# Side-chain changes in a minibinder against a DUF2911 protein

The target was a DUF2911 domain-containing protein from Cytophagia.

Target sequence: MKKLIFALLSFISLSVFAQNQASPPATAIQKIGNLNVIVKYYQPSVKGRLVFGTKEQKALVPYGEVWRTGANEATTIELSKDAQIQGQTLAKGTYSVFTIPGPTEWTVIFNKVAKQWGAYSYKADQDVLRVTGKVSESKPTEQFTITLSNTGQLSFIWDKTSVSVYVK

Starting minibinder sequence: GFELELDVEPLEFDKDAQPNADGYLEVFIAFIVRKEDMSKEDWKKLEEAKEELKEYKRKYGLPADLEIKKLEGGKVEVQIVAQIEQ

Here is the predicted structure of the unmutated complex.
Amino acid sequence: MKKLIFALLSFISLSVFAQNQASPPATAIQKIGNLNVIVKYYQPSVKGRLVFGTKEQKALVPYGEVWRTGANEATTIELSKDAQIQGQTLAKGTYSVFTIPGPTEWTVIFNKVAKQWGAYSYKADQDVLRVTGKVSESKPTEQFTITLSNTGQLSFIWDKTSVSVYVK
Amino acid sequence: GFELELDVEPLEFDKDAQPNADGYLEVFIAFIVRKEDMSKEDWKKLEEAKEELKEYKRKYGLPADLEIKKLEGGKVEVQIVAQIEQ
């Protein structure tokens, strides 16, 4: 009875009008010394909403909850060799990047299951590294943006929030 | 529409009807099966469902996919994602 039912997919054939802009894919690519880093993600827009805040404030991304760090598929990071992130070692490879936003500090999570849709399949026992970054104020940024400098500053920027962690 | 019925234990169901960041309802379904427990007909049904989701994505321009990922021990994970407008 409550077996997996694909009858829900038949409702997908209902007429659907795409009224909202899609969250486009984006890539941040950087060489930091001899380390090559590729970050792939999707860019949601603020669209006049409260994006970070408490659940009581009805924020799009509630504080304390694991977030896909973008839209659609979770953000990924690929490292060409072992790296240091906030002074802690992360081995060569490709990881999903989840975050737990907070009002003054974010946790940045590197998970060994690189390809995940949203955070639906996220499991903490698959984390290989957790680091923290402090919240700072940025100029209003409508599209979620990840930047990576050639000195290793990895920044997550959306609305008036910026959080950085350092890669070397 | 299509219908696929497997007697499997689901890994994850999306029971939340909350709109995603783009304002669409997001459907997520995942389950794991052993390859040896899948009949030839079951595999055909999955491929048909995958093609129907491709057609939906082409027609409406919204994310829709069925992905089959090989796991250790002769298992596969099937994930289905779709976005629909409320």
């Amino acid at each position: 009875m409550k077996k997996l039912i694909f009858a829900l997919l038949s409702f997908i054939s209902l007429s659907v009008f795409a009224q909202n802009q899609a969250s486009p894919p984006a890539t941040a690519i950087q060489k930091i010394g001899n380390l090559n880093v590729i970050v792939k993600y999707y860019q949601p827009s603020v669209k006049g909403r409260l994006v970070f805040g408490t659940k009581e404030q009805k924020a799009l991304v509630p504080y304390g909850e694991v977030w896909r760090t973008g839209a659609n598929e979770a953000t990924t990071i690929e490292l060409s060799k072992d790296a240091q992130i906030q002074g802690q070692t992360l081995a060569k490879g490709t990881y999903s990047v989840f975050t737990i936003p907070g009002p003054t500090e974010w946790t940045v999570i590197f998970n060994k299951v690189a390809k995940q849709w949203g955070a639906y399949s996220y499991k903490a026992d698959q984390d290989v590294l957790r680091v923290t970054g402090k919240v700072s104020e940025s100029k209003p940024t409508e599209q979620f943006t990840i930047t990576l400098s050639n000195t290793g500053q990895l920044s997550f920027i959306w609305d008036k929030t910026s959080v950085s962690v350092y890669v070397k | 529409g299509f219908e696929l019925e497997l007697d499997v234990e689901p890994l994850e169901f999306d029971k939340d009807a909350q709109p995603n960041a783009d304002g669409y309802l997001e459907v997520f379904i995942a389950f794991i099966v052993r390859k040896e427990d899948m009949s030839k007909e079951d595999w055909k049904k999955l491929e048909e469902a995958k093609e129907e989701l491709k057609e939906y994505k082409r027609k409406y321009g919204l994310p829709a996919d069925l992905e089959i990922k090989k796991l250790e021990g002769g298992k596969v994970e099937v994930q289905i994602v779709a976005q629909i407008e409320q």

All structures and binding outcomes here were predicted by computer, not measured.

## The first, third and fifth strands

The first mutant combined p.Leu4Tyr, p.Val27Trp and p.Ala82Val in the binder and was predicted to weaken binding. In the starting design, Leu4 lay against target Phe6 and Val27 against target Leu8, while Ala82 had no consistent partner. All three side chains grew, so crowding was a possible cause, but the mutant could not be placed reliably on the target. The starting design remained the baseline, the design to beat.

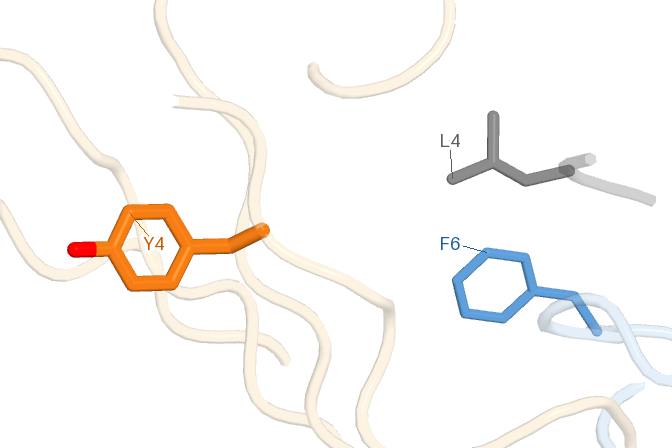
The p.Leu4Tyr change overlaid on the earlier pose, with the old side chain in gray, the new one in orange and target Phe6 in blue. The close-ups each come from a single predicted structure, whose polar contacts are dashed; a bond that most other predictions lack is treated as absent in the text.

Pairing p.Val81Phe with p.Ile84Tyr gave a predicted gain. Phe81 rested on target Trp117 as valine had, and position 84 traded packing with target Ile12 for a glancing contact with target Val16. The binder shifted, bringing its Ile29 onto target Leu8 and taking its Leu4 off target Phe6. Neither change could be credited alone, and both entered the baseline.

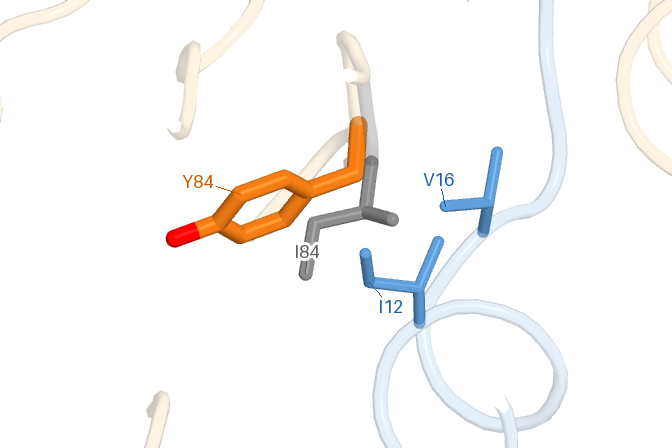
The p.Ile84Tyr change with target Ile12 and Val16.

With p.Asp7Glu and p.Tyr24Thr, predicted affinity was far lower. Asp7 had no stable contact in the baseline, and Tyr24 only grazed the target from Ala18 to Gln21. Such light contacts did not explain the loss, and the mutant gave no trustworthy complex to inspect. Both changes were dropped.

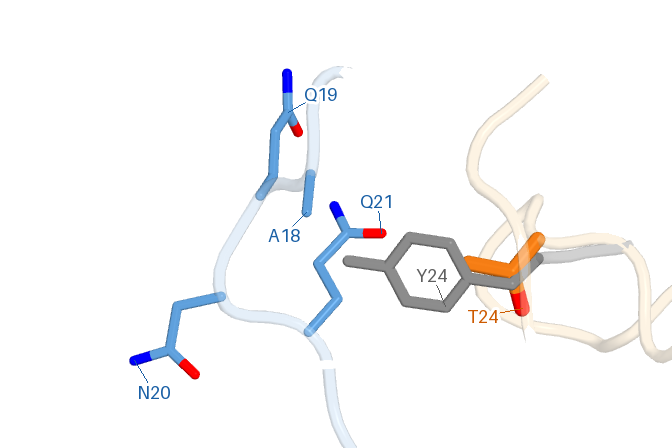
The p.Tyr24Thr change overlaid on the earlier pose, beside target Ala18, Gln19, Asn20 and Gln21.

## The C-terminal loop and the N-terminal strands

The single change p.Glu85Pro was favored by the calculation and carried forward. Glu85 had leaned on target Phe17, whereas proline found no lasting partner. The binder moved, however: its Leu6 formed a backbone hydrogen bond with target Leu4, its own Leu4 regained target Phe6, and its Ile29 switched from target Leu8 to Phe6. Proline restricts the backbone, so it may have helped indirectly, by encouraging a pose with better strand pairing.

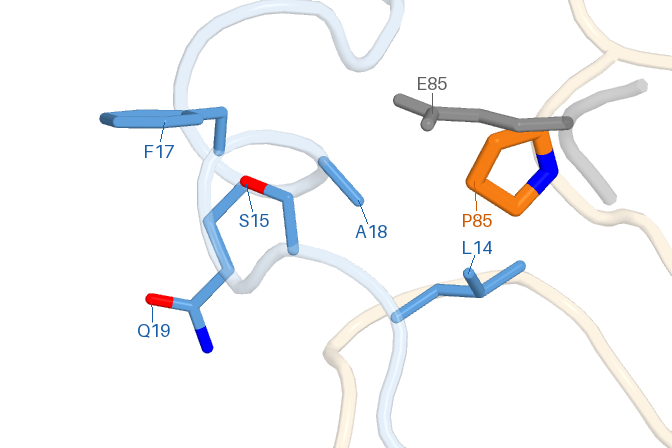
The p.Glu85Pro change with target Leu14, Ser15, Phe17, Ala18 and Gln19.

A mutant carrying p.Leu4Tyr and p.Asp14Met was predicted to strengthen binding and became the baseline. Tyr4 kept the backbone hydrogen bond and packing with target Phe6 and also reached target Leu8, plausibly because a ring covers more of that nonpolar surface. Met14, like aspartate, only brushed target Tyr120. Binder Glu5, Glu9 and Leu46 picked up target Lys3, Lys2 and Phe6, respectively. The result hinted that the first mutant had suffered from its other changes, although the background also differed.

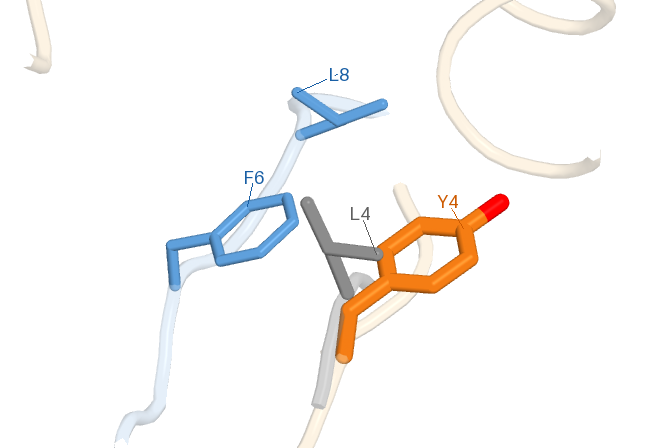
The p.Leu4Tyr change with target Phe6 and Leu8.

## The loop at position 21, the sheet and the helix

Together, p.Ala21Glu, p.Glu48Lys and p.Phe81Val were predicted to boost binding, and all were kept. Ala21 had touched target Pro44 and made a backbone hydrogen bond to target Arg49. Glu21 retained both and added a salt bridge to target Arg68, a hydrogen bond to target Trp67 and packing with target Leu60 and Ala71. Position 48 had no regular target contact before or after, and the restored Val81 still met target Trp117.

Elsewhere, binder Glu3 reached target Ala7 and binder Tyr24 bonded to the backbone of target Gln21, while binder Gln18 and Glu52 lost their packing with target Tyr120 and Leu8. Glu21 was the most conspicuous change, but this mutant did not isolate its effect.

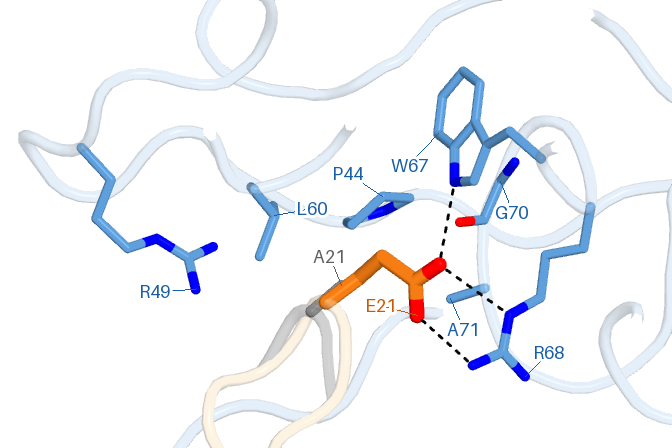
The p.Ala21Glu change among target Pro44, Arg49, Leu60, Trp67, Arg68, Gly70 and Ala71.

The combination of p.Glu5Ala, p.Phe31Asp and p.Ala49Met brought a large predicted loss and was discarded. In the baseline, Glu5 formed a salt bridge with target Lys3 and touched target Ile5, Phe31 covered target Leu4 and Phe6, and Ala49 also met that phenylalanine. No dependable pose emerged for the mutant. Removing the salt bridge, placing a charge in a nonpolar patch or crowding target Phe6 could each have contributed.

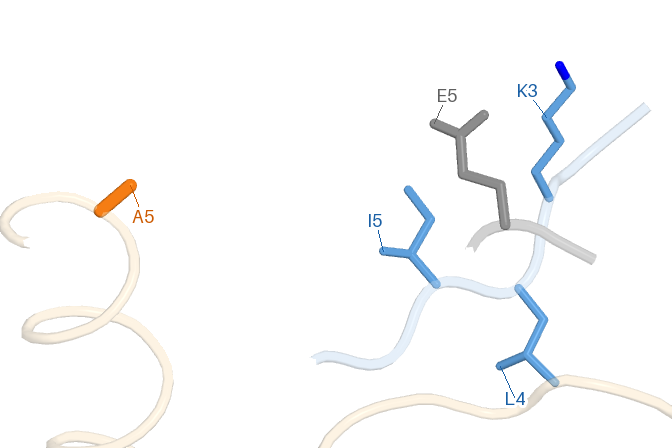
The p.Glu5Ala change overlaid on the earlier pose, with target Lys3, Leu4 and Ile5.

The changes p.Gln83Glu and p.Tyr84Leu were strongly disfavored by the calculation, so the baseline stood. Gln83 had hydrogen-bonded to target Asn72, which glutamate merely skimmed. Leu84 still lay against target Leu9 but lost the bond that tyrosine had by then formed to its backbone. Binder Tyr24 also lost its bond to target Gln21. Packing alone apparently could not stand in for these polar contacts.

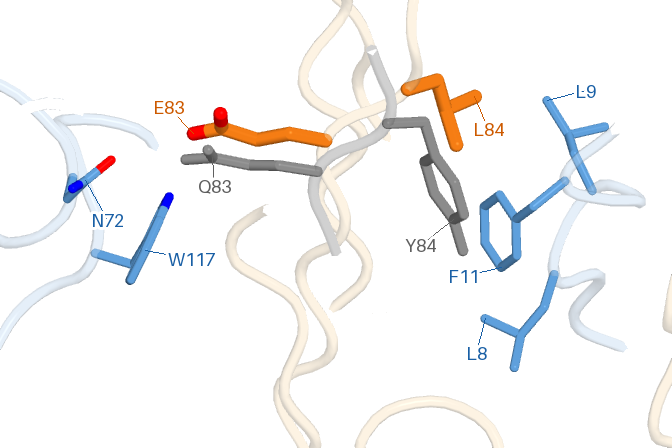
The p.Tyr84Leu and p.Gln83Glu changes with target Leu8, Leu9, Phe11, Asn72 and Trp117.

Introducing p.Tyr4Trp, p.Phe28Leu and p.Glu52Met was predicted to diminish binding sharply, and none was retained. Trp4 still touched target Phe6 but lost the backbone bond to it and the contact with target Leu8. Phe28 had spanned target Trp117 and Tyr120, whereas leucine reached only the tyrosine. Met52 gave up a faint contact with target Leu8, and binder Ala49 left target Phe6. Too much bulk at position 4 and too little at 28 was one reasonable reading.

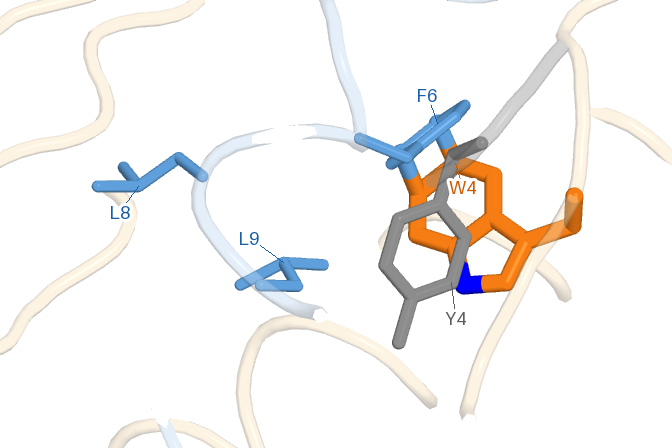
The p.Tyr4Trp change with target Phe6, Leu8 and Leu9.

On its own, p.Glu21Val left predicted affinity essentially unchanged, and Glu21 stayed in the baseline. Valine kept the contact with target Pro44 and the backbone bond to target Arg49 but lost the rest, including the salt bridge to target Arg68. Binder Phe2 gained target Ser10, and binder Tyr24 lost its bond to target Gln21. The extra glutamate contacts therefore seemed to add little overall, perhaps because a charged group pays a price for shedding water.

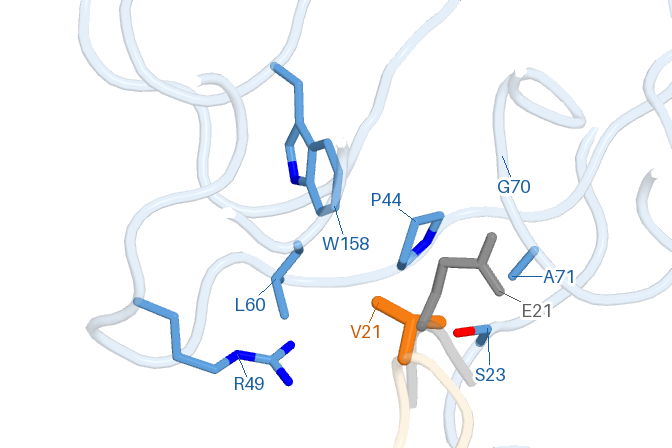
The p.Glu21Val change with target residues including Pro44, Arg49, Leu60 and Ala71.

## The paired strands and their surroundings

For p.Leu6Asp with p.Leu53Tyr, the result was a steep predicted loss that left the baseline in place. Leu6 had both packed and paired its backbone with target Leu4, but aspartate only grazed target Met1 and Leu4. Position 53 moved from target Leu8 to Ile12 as the pose shifted, and binder Phe2 and Tyr4 lost their backbone bonds to target Leu8 and Phe6. New contacts, including a salt bridge from binder Asp42 to target Lys2, evidently did not compensate. Aspartate suits strands poorly and may have loosened the pairing, though the larger Tyr53 could also have displaced it.

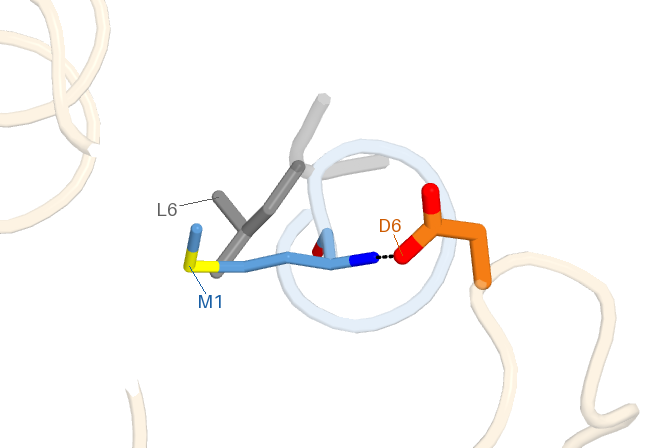
The p.Leu6Asp change near target Met1, with the old binder overlaid on the new pose.

The mutant bearing p.Asp7Leu and p.Phe28Arg was predicted to weaken binding greatly and was set aside. Asp7 had only light contact with target Met1 and Lys3, while Phe28 sat against target Trp117 and Tyr120. Replacing that ring with a flexible, charged side chain was the likelier cause, but there was no reliable structure to confirm it.

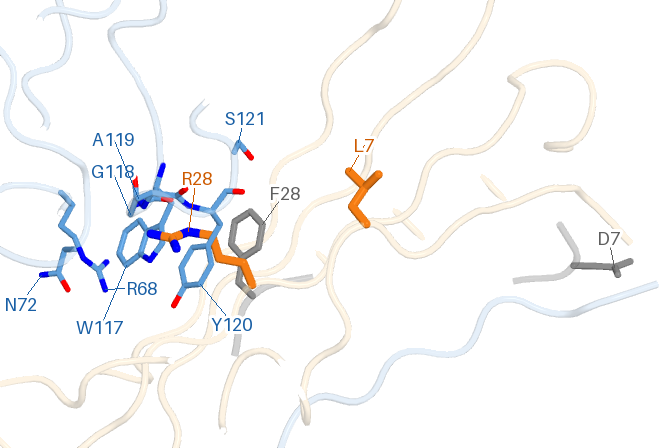
The p.Phe28Arg and p.Asp7Leu changes overlaid on the earlier pose, with target residues including Arg68, Trp117 and Tyr120.

After p.Glu5Gly and p.Asp22Arg, predicted affinity was much lower, and the baseline held. Glu5 had paired with target Lys3, and Asp22 had nestled against target Ala22 and Ser23, hydrogen-bonding to the serine's backbone and side chain. The mutant's placement was uncertain. Glycine cannot form a salt bridge and tends to destabilize strands, and arginine was probably a poor substitute for a short hydrogen-bond acceptor.

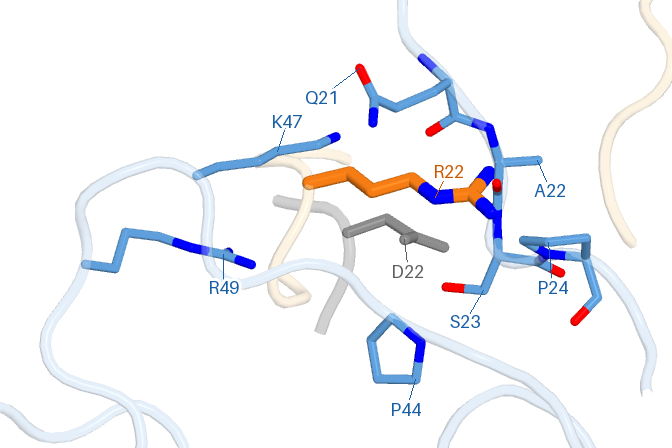
The p.Asp22Arg change overlaid on the earlier pose, with target residues including Ala22, Ser23, Lys47 and Arg49.

Combining p.Asp7Val, p.Leu46Ser and p.Tyr84Glu was heavily disfavored by the calculation, and none went forward. Asp7 had been peripheral, but Leu46 had touched target Phe6, and Tyr84 had both packed with and bonded to target Leu9. With no convincing complex for the mutant, the loss of nonpolar surface at positions 46 and 84 was only a likely explanation.

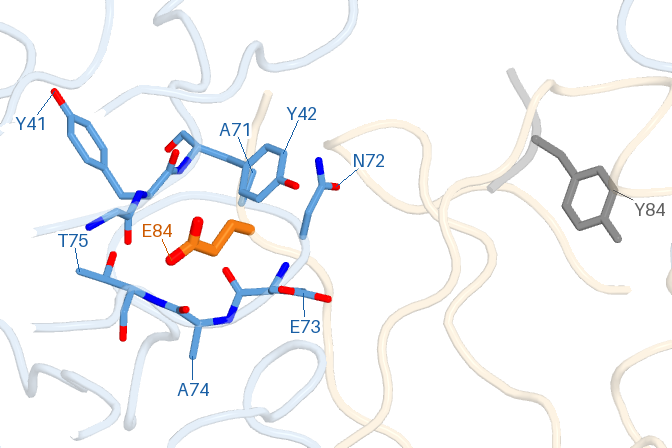
The p.Tyr84Glu change overlaid on the earlier pose, with target Lys40 to Tyr42 and Ala71 to Thr75.

## The third strand and its neighbors

Made alone, p.Tyr24Leu was predicted to strengthen binding, and it joined the baseline. Leucine kept the contact with target Asn20 but gave up the hydrogen bond to the backbone of target Gln21. Farther away, binder Gly1 formed a backbone hydrogen bond to target Ser10, binder Tyr56 settled against that serine, and binder Tyr60 bonded to the backbone of target Ile12, while binder Glu3 left target Ala7. The smaller side chain may have allowed a better fit along this target loop.

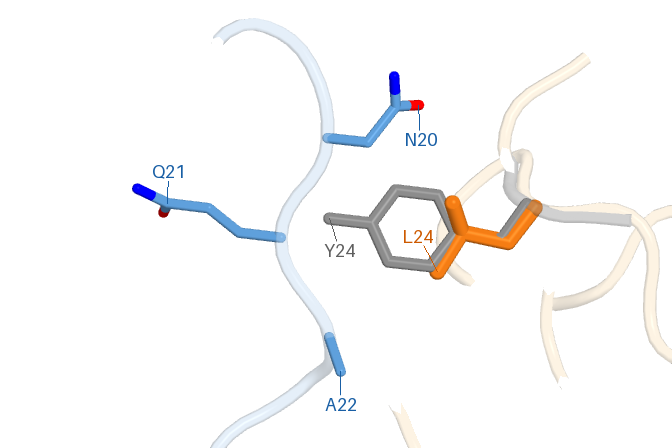
The p.Tyr24Leu change with target Asn20, Gln21 and Ala22.

The pair p.Phe28Ile and p.Glu52Val produced a large predicted loss and was not adopted. Like leucine earlier, Ile28 kept target Tyr120 but lost target Trp117. Val52 lost the glutamate's faint contacts with target Leu8 and Ser10. Binder Leu24 and Tyr56 came away from target Asn20 and Ser10, and binder Tyr60 traded target Phe11 for Leu14. The pattern suggested that position 28 needed a ring, although both aliphatic replacements had come with a change at Glu52.

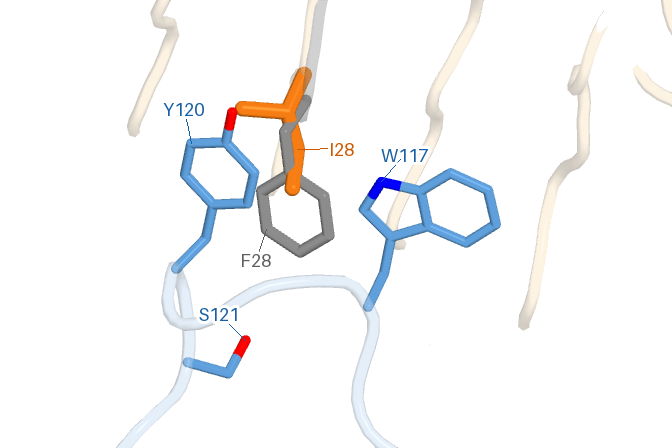
The p.Phe28Ile change with target Trp117, Tyr120 and Ser121.

A mutant with p.Leu6Glu, p.Asn20Tyr and p.Ile80Asn was predicted to diminish binding severely, leaving the baseline unchanged. Binder Leu6 had packed and paired with target Leu4, and binder Ile80 had rested on target Phe6, while binder Asn20 only skirted target Arg49, Leu60 and Arg68. The mutant had no well-defined pose. Polar groups facing the nonpolar target strand were a plausible cause, though added bulk at position 20 could not be excluded.

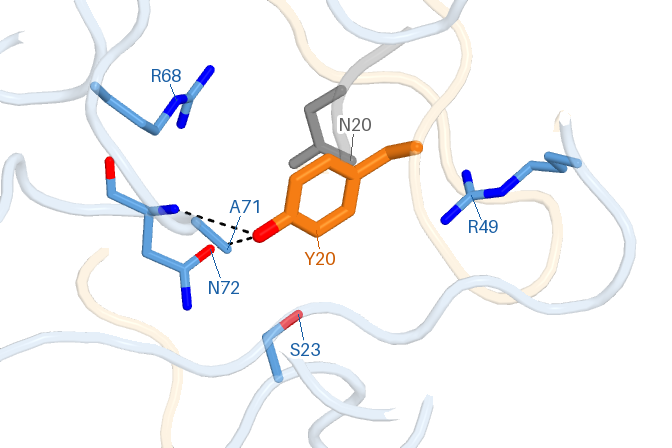
The p.Asn20Tyr change overlaid on the earlier pose, with target Ser23, Arg49, Arg68, Ala71 and Asn72.

## The whole interface

The best design overall was the baseline reached with p.Tyr24Leu, and its predicted affinity was far higher than that of the start. It also carried p.Leu4Tyr, p.Asp14Met, p.Ala21Glu, p.Glu48Lys, p.Ile84Tyr and p.Glu85Pro, and its interface was modelled with confidence.

Final minibinder sequence: GFEYELDVEPLEFMKDAQPNEDGLLEVFIAFIVRKEDMSKEDWKKLEKAKEELKEYKRKYGLPADLEIKKLEGGKVEVQIVAQYPQ

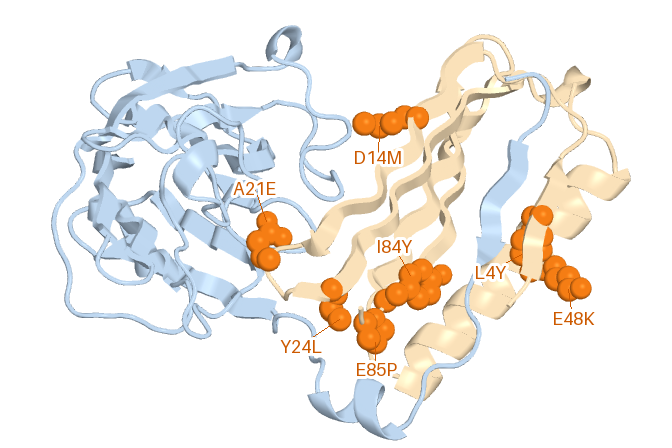
The final complex, with the target in pale blue, the binder in pale orange and the side chains that differ from the start as orange spheres.

The predictions favored a binder whose first strand paired with the target's, through backbone bonds from positions 2, 4 and 6 to target Leu8, Phe6 and Leu4. Tyrosine suited position 4 and leucine position 6, with Glu5 between them facing target Lys3. Nonpolar binder residues at 29, 31, 46, 49, 53 and 80 enclosed the same target strand.

Around target Trp117 and Tyr120, the preferred designs offered an aromatic ring at 28, a hydrogen-bonding glutamate at 26 that also paired with target Arg68, and a nonpolar residue at 81, where valine sufficed. They kept hydrogen bonds from binder Asp22, Gln83 and Tyr84 to target Ser23, Asn72 and Leu9. Leucine at 24 and proline at 85 were each favored in isolation, while position 21 accepted glutamate or valine.

The calculation disfavored mutants that put polar or charged groups into the nonpolar enclosure, replaced Phe28 or disturbed the strand pairing, as well as those that removed the polar contacts at 5, 22, 83 and 84. Those losses all came from combined changes, so the evidence against any single substitution was indirect.